A methionine on a helix of the RNase III domain of Azorhizobium caulinodans ribonuclease 3 lies at the centre of the site considered here, a largely nonpolar surface with charged edges. The binder is a nanobody.

Target sequence: FAALEARLGHSFADRSHLVLALTHISSVKGQAVRVRSYQRLEFLGDHVLGSVVSHMLYAAFPKAEEGELSRRLAELVREEACAEVAQDMGLGPYLRLGPGEAQSGARQRRAILADVAEAVVAAVYLDGG

Starting nanobody: QLQLVESGGGLVQAGGSMRLSCAASGSAVLYTDGWHRQAPGKQRELVAAIIRGDLNYDDSVKGRFTISRDNTKNTVYLQMNSLKVEDTAVYYCARTDFTVFGSETYWGQGTQVTVSS

Predicted structure:
Amino acid sequence: FAALEARLGHSFADRSHLVLALTHISSVKGQAVRVRSYQRLEFLGDHVLGSVVSHMLYAAFPKAEEGELSRRLAELVREEACAEVAQDMGLGPYLRLGPGEAQSGARQRRAILADVAEAVVAAVYLDGG
Amino acid sequence: QLQLVESGGGLVQAGGSMRLSCAASGSAVLYTDGWHRQAPGKQRELVAAIIRGDLNYDDSVKGRFTISRDNTKNTVYLQMNSLKVEDTAVYYCARTDFTVFGSETYWGQGTQVTVSS
Repeated sequence: FAALEARLGHSFADRSHLVLALTHISSVKGQAVRVRSYQRLEFLGDHVLGSVVSHMLYAAFPKAEEGELSRRLAELVREEACAEVAQDMGLGPYLRLGPGEAQSGARQRRAILADVAEAVVAAVYLDGG
Repeated sequence: QLQLVESGGGLVQAGGSMRLSCAASGSAVLYTDGWHRQAPGKQRELVAAIIRGDLNYDDSVKGRFTISRDNTKNTVYLQMNSLKVEDTAVYYCARTDFTVFGSETYWGQGTQVTVSS
């Protein structure tokens, strides 16, 4: 994980959050699969990302009205944008998939990469970063 | 630690063009890149900012300046066209890292741009 932590700009004190963020539901067996995969982190990460990107826009667009900031926020946190971030950070190789999902090309699937990007944001946030 | 290295400044005639570059030596997940300038006797002001492909420009440079980023080189550019004497300033690149707890801005050392008539 050292190479991924360097690309993220964050060294985890507890890597369990990162491991969970990288755990696709297809790799989990038994009960409570949604709790033991990245779904809850994705939920949290969506809100964390929105907060941080809102701050970025507020600082970078000091003359923009709230409506413009809202429109820009929607574009920057859109699935396609999150998928691009995940690809740039190289998250696909670290993703924990079930065998069928791995064979079907899930490591490169944009919807999954977008969800993982949000989950990783949440993992960094929970680790105090 | 993040370090920013600027290049490309110098002397140019009014109406001319110049391109500034800023190479970053670190990484972050959520950040903005920007260019600021400080003319003699004035406060440092934001000239342009970029968040991935979303751009902002000061009104005084709209249509004349273009900010861009090459992610493979981790480098931010400022293309300055139709330069005016009032564009004379020290230009600073900046990267601001953001978390839910706040932000931190890293600055380059600055590069002089002088526009002569």

All structures and outcomes are computed predictions, assessed at the interface, and none is measured. Numbering is sequential along each chain and follows no antibody scheme. Each variant is compared with the reference, the best design so far. Edited residues belong to the binder, and the residues they contact belong to the target.

The first variant combines Ser27Pro, Leu30Gly and Thr99Ile. Ser27 hydrogen-bonds to the Ala6 backbone, Leu30 rests on Leu49 and Val52, and Thr99 meets Gly129. The result is a large predicted loss, with no reliable binding pose. Proline lacks the hydroxyl and glycine the nonpolar side chain, so either could contribute.

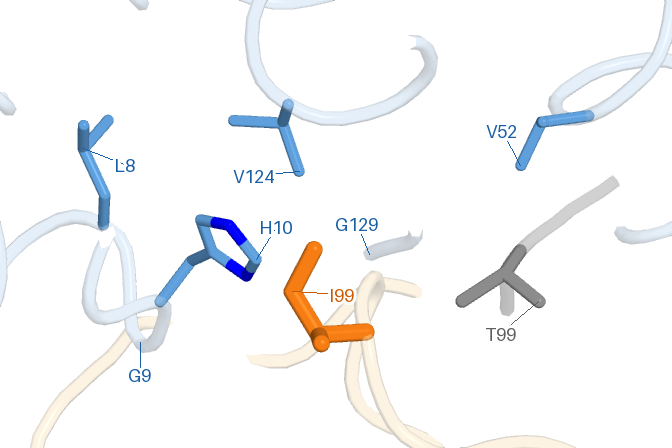
Thr99Ile overlaid on the reference pose near target Gly9, His10 and Gly129, with the old side chain gray, the new one orange and target residues blue. Throughout, dashed lines are the polar contacts of just the one model drawn; the text goes by what most predictions agree on, which may be fewer bonds.

Asp54Pro, Phe98Gly and Val100Ile alter, respectively, a salt bridge to Arg72, a ring against His55, Met56 and Ala59, and contacts with Val52 and Tyr125. This variant is predicted to bind far worse and cannot be placed with confidence. Removing both the charge and the ring is a plausible cause.

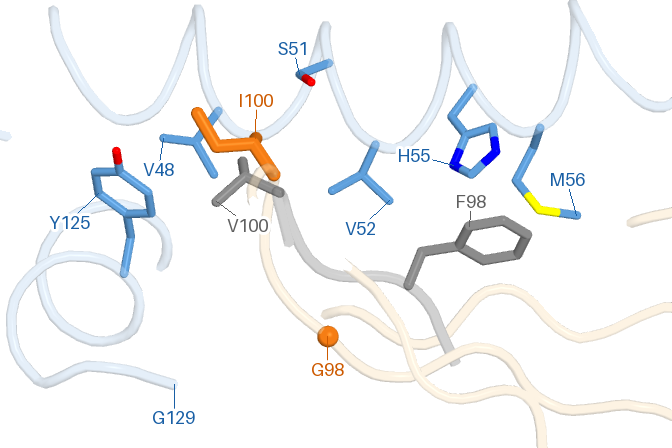
Val100Ile and Phe98Gly beside target Val52, His55, Met56 and Tyr125.

Thr32Leu and Phe98Gln both replace residues lying against Met56. Predicted binding is sharply reduced, and the pose is uncertain. Leucine may crowd the methionine, while polar glutamine probably covers it less well than phenylalanine.

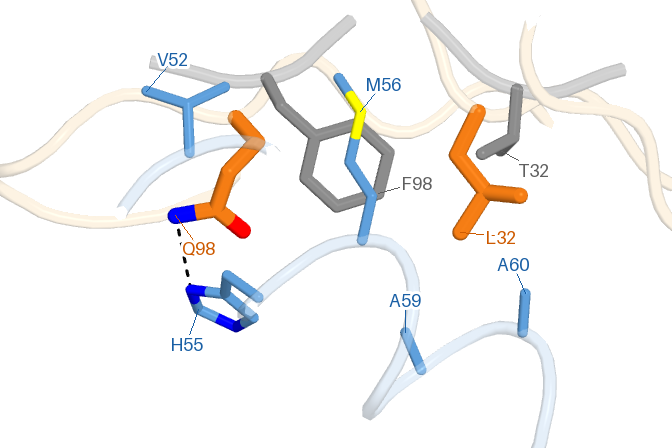
Phe98Gln and Thr32Leu around target His55, Met56 and Ala60.

Asp58Glu and Gly102Tyr change residues that graze Lys63 and His55, respectively. The pair is predicted to destabilize the complex. Glu58 has no stable partner, and Tyr102 still only brushes His55. Elsewhere some contacts form, but binder Ser27 loses its hydrogen bond and Ala49 leaves target Ala60, suggesting a less favorable seating.

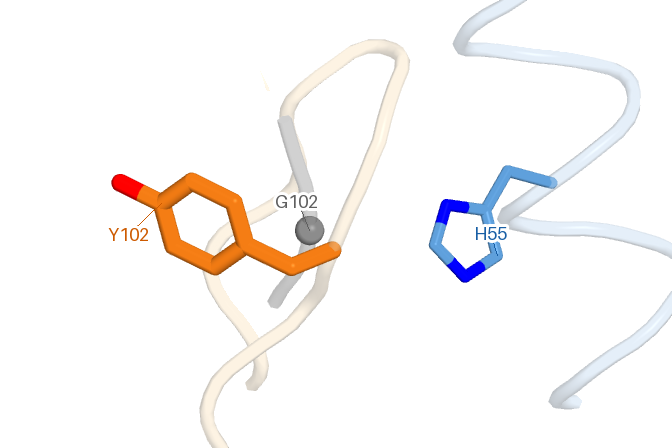
Gly102Tyr next to target His55.

Ala28Gly and Ser103Asn involve residues in marginal contact with Leu8 and His55, respectively. Predicted binding is essentially unchanged, and the starting design remains the reference. Asn103 hydrogen-bonds to His55, but the loss of the Ser27 bond to target Ala6 may offset this.

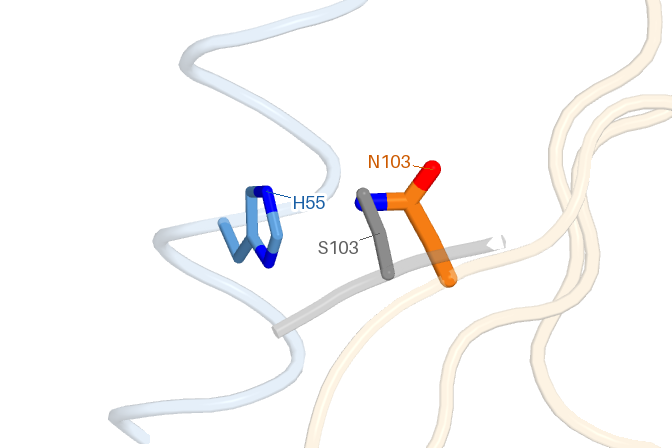
Ser103Asn next to target His55.

Leu30Met lengthens the side chain on Leu49 and Val52, and Thr99Val removes a hydroxyl beside Gly129. A large predicted loss follows. No dependable pose emerges, so contacts cannot explain why such mild edits cost so much.

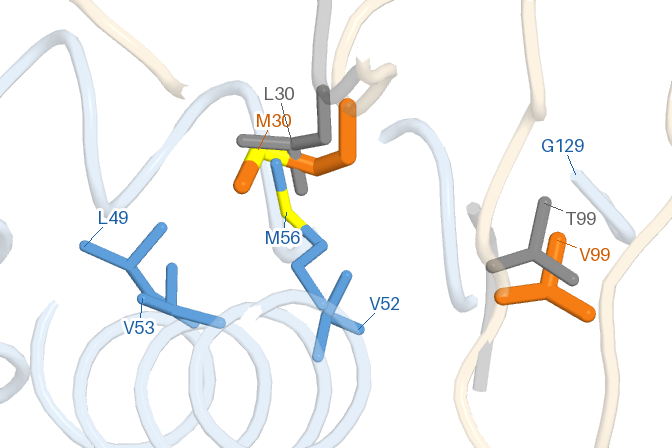
Leu30Met and Thr99Val with target Leu49, Val52, Met56 and Gly129.

Gly53His adds a side chain where there is no steady contact, while Val100Pro changes the residue on Val52 and Tyr125. The variant is predicted to bind better and becomes the reference. Pro100 keeps both partners and adds Val48, His53 grazes Glu84, and binder Leu30 reaches Met56. Proline may stiffen CDR3 while filling a nonpolar patch, although neither edit is tested alone.

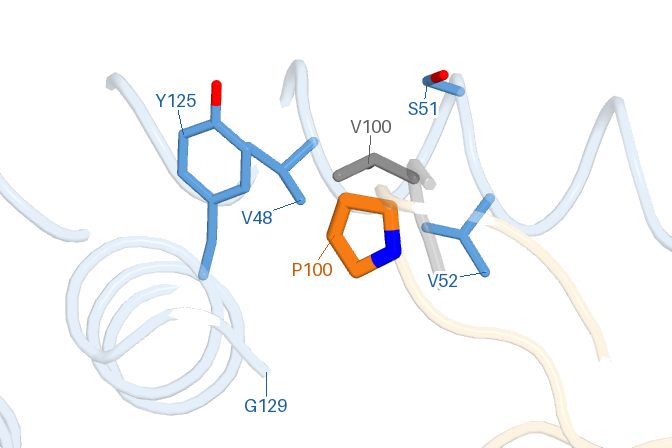
Val100Pro among target Val48, Val52 and Tyr125.

Val29Ile enlarges a residue touching Leu8 and Met89, and Phe101Leu replaces a ring on Tyr125, Gly128 and Gly129. Predicted binding stays about level, so neither is kept. Ile29 contacts Arg7 and Met89, Leu101 contacts Val124 and Gly128, and binder Leu30 leaves Leu49 and Val52. Packing appears to be redistributed without net benefit.

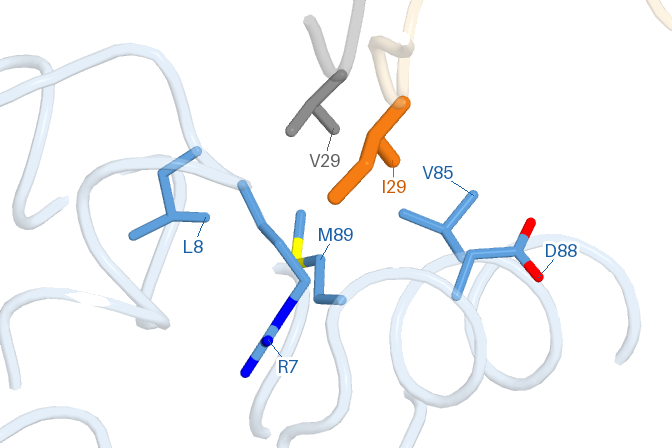
Val29Ile near target Arg7, Leu8 and Met89.

Tyr31Lys, Thr32Val and Asp97Val come together. Tyr31 skims Met56, Thr32 sits against it, and Asp97 has no steady partner. They give a predicted gain and are carried forward. Val32 covers Met56 and Ala60, while Lys31 stays marginal and Val97 remains off the target. Binder Val29 gains a backbone hydrogen bond with Arg7 and contact with Asp88. Swapping a hydroxyl for a methyl at position 32 plausibly suits this nonpolar surface, but the other edits may help indirectly.

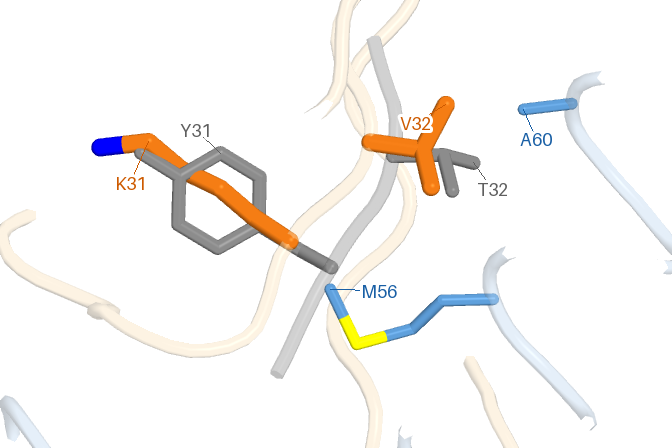
Thr32Val and Tyr31Lys beside target Met56 and Ala60.

Arg52Glu reverses a charge paired with Glu84, on a residue that also hydrogen-bonds to the Ala81 backbone, and Asp54Trp replaces the partner of Arg72. Together they are predicted to destabilize the complex severely. Glu52 only brushes Leu76, whereas Trp54 spreads over Phe61, Arg72, Glu75 and Leu76. That packing probably cannot repay the lost salt bridges, and target Glu84 may repel the new glutamate.

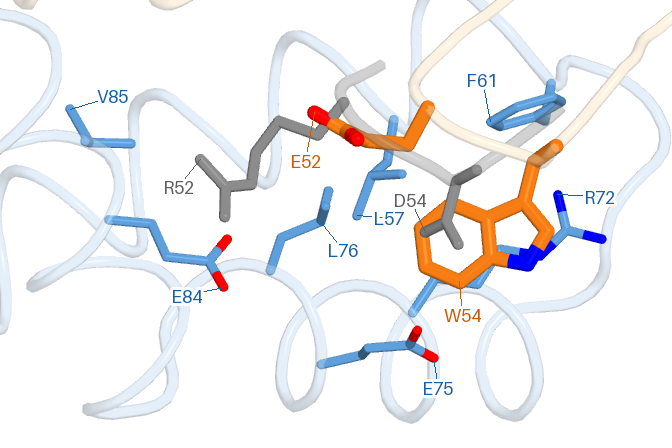
Asp54Trp and Arg52Glu with target Phe61, Arg72, Leu76 and Glu84.

Ser27Gly removes a side chain now lightly touching Ala6 and Arg7, and Ala49Gly removes a methyl resting on Ala60. Predicted binding is greatly reduced. Gly27 stays peripheral, Gly49 has no lasting contact, and binder Val29 loses its bond to Arg7. Lost packing and added flexibility are likely contributors.

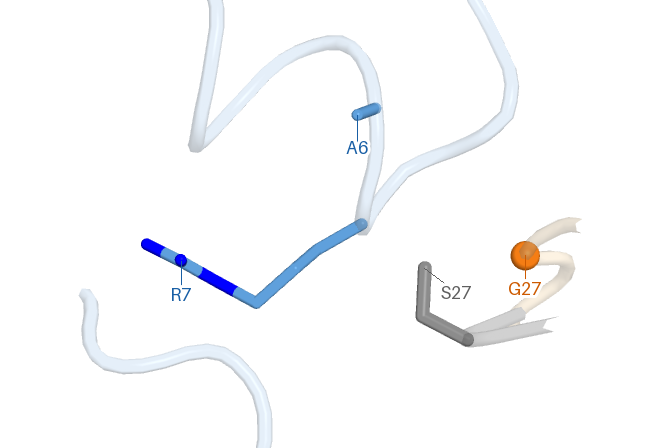
Ser27Gly beside target Ala6 and Arg7.

The next variant carries Val29Tyr, Asn56Arg and Gly102Ser. Val29 contacts Arg7, Asp88 and Met89, Asn56 bonds to the Ala60 backbone and touches Phe61, and Gly102 grazes His55. The predicted loss is large. Both backbone bonds persist, Tyr29 reaches Val85, Ala117 and Val121, and Arg56 adds Pro62, while Ser102 lacks a partner. However, binder Leu30, Leu46 and Ala49 lose target Met89, Pro62 and Ala60, respectively, so the bulkier residues may displace their neighbors.

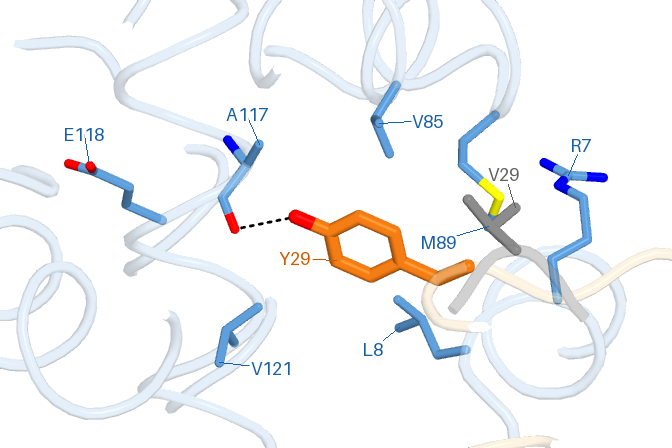
Val29Tyr among target Leu8, Val85, Met89, Ala117 and Val121.

Asn56Val changes the amide bonded to Ala60, and Phe101Arg replaces the ring on Val124, Tyr125, Gly128 and Gly129. The nanobody is predicted to bind much worse, and its pose shifts. Val56 retains Phe61 without the hydrogen bond, and Arg101 makes no steady contact, probably because its charge is ill suited to this nonpolar patch.

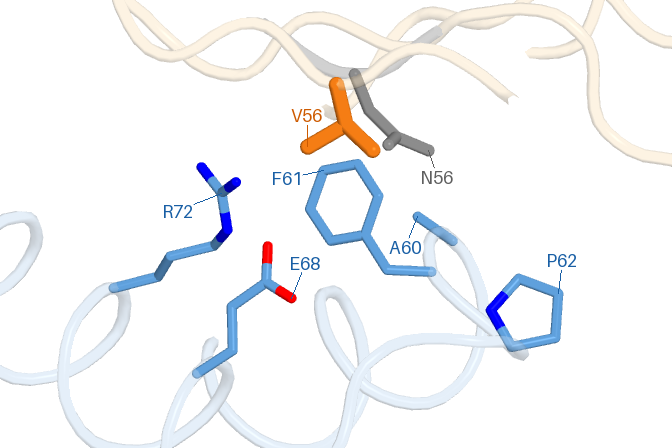
Asn56Val near target Ala60, Phe61 and Pro62.

Ala28Leu enlarges a residue skirting Ala6 and Arg7, and Ile51Tyr one seated on Met56, Leu57 and Ala60. Predicted binding is strongly reduced. Leu28 remains marginal, Tyr51 contacts Met56 and Leu76, and binder Ala49 loses Ala60. The ring may be too large to sit closely against the helix.

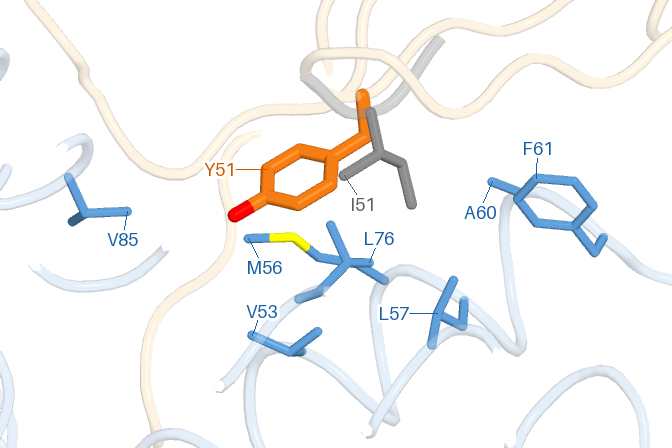
Ile51Tyr with target Met56, Leu57, Ala60 and Leu76.

Ile51Val shortens that same isoleucine, while Arg52Gln neutralizes the partner of Ala81 and Glu84. Predicted binding is improved, and both edits enter the reference. Val51 keeps Met56, Gln52 lies against Leu76, and binder His53 settles onto Glu84. The Arg52 salt bridge is therefore dispensable in this setting. Smaller residues may let CDR2 fit better, though the contacts do not clearly explain the gain.

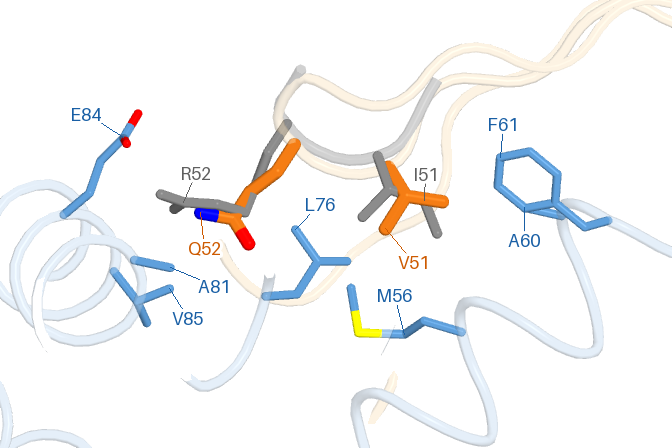
Ile51Val and Arg52Gln with target Met56, Leu76 and Glu84.

Val29Ile, Ala49Gly and Leu55Ile affect, respectively, contacts with Arg7, Asp88 and Met89, packing against Ala60, and slight contact with Phe61 and Arg72. The combination brings a large predicted loss. Ile29 retains only Met89, Gly49 leaves the target, and Ile55 grazes Phe61. Since Val29Ile appears earlier in a neutral variant and Ala49Gly in another large loss, suspicion falls on the glycine, though it is never isolated.

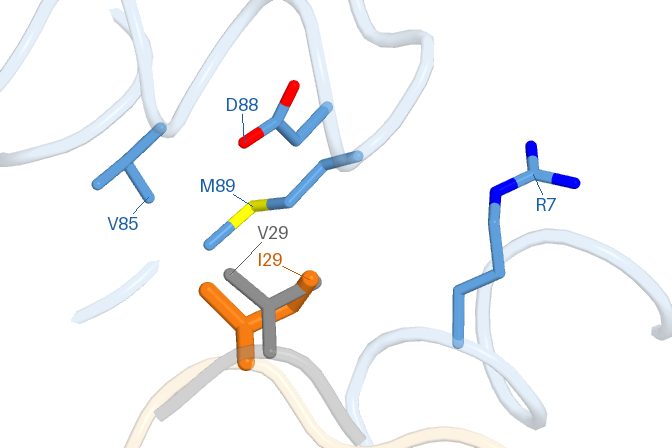
Val29Ile near target Arg7, Asp88 and Met89.

The best design overall carries Tyr31Lys, Thr32Val, Ile51Val, Arg52Gln, Gly53His, Asp97Val and Val100Pro. It is predicted to bind far better than the start, with a confidently modelled interface.

Final nanobody: QLQLVESGGGLVQAGGSMRLSCAASGSAVLKVDGWHRQAPGKQRELVAAIVQHDLNYDDSVKGRFTISRDNTKNTVYLQMNSLKVEDTAVYYCARTVFTPFGSETYWGQGTQVTVSS

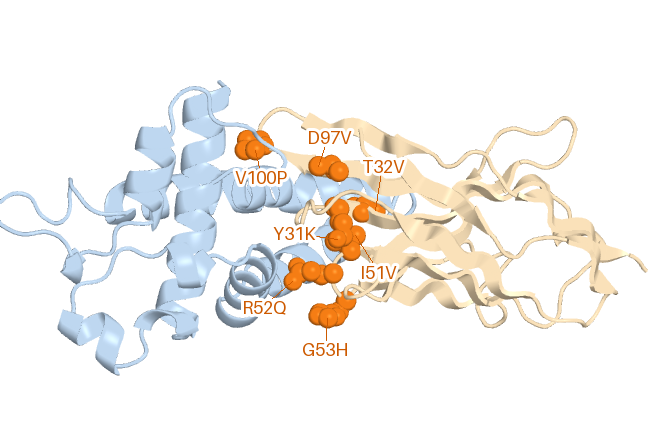
The final complex, with the target pale blue, the binder pale orange and side chains that differ from the start as orange spheres.

The predictions favor a close-fitting nonpolar cover over target Met56 and Ala60, built from binder Leu30, compact Val32, Ala49 and Val51, and aromatic Phe98. Binder Pro100 and Phe101 extend this cover to target Val124 and Tyr125, while Val29 lies on target Met89 and bonds to the Arg7 backbone. At the rim, the favored design has matched polar groups: binder His53 with Glu84, Asp54 with Arg72, Asn56 with the Ala60 backbone and Asp58 with Lys63.

Because the edits come in groups, individual preferences remain inferences. With that caveat, the predictions disfavor glycine at binder positions 30, 49 and 98, large aromatics at 29, 51 and 54, leucine at 32, and polar or charged replacements for Phe98 and Phe101. They favor preserving the fit of the core over adding bulk to reach more of the target.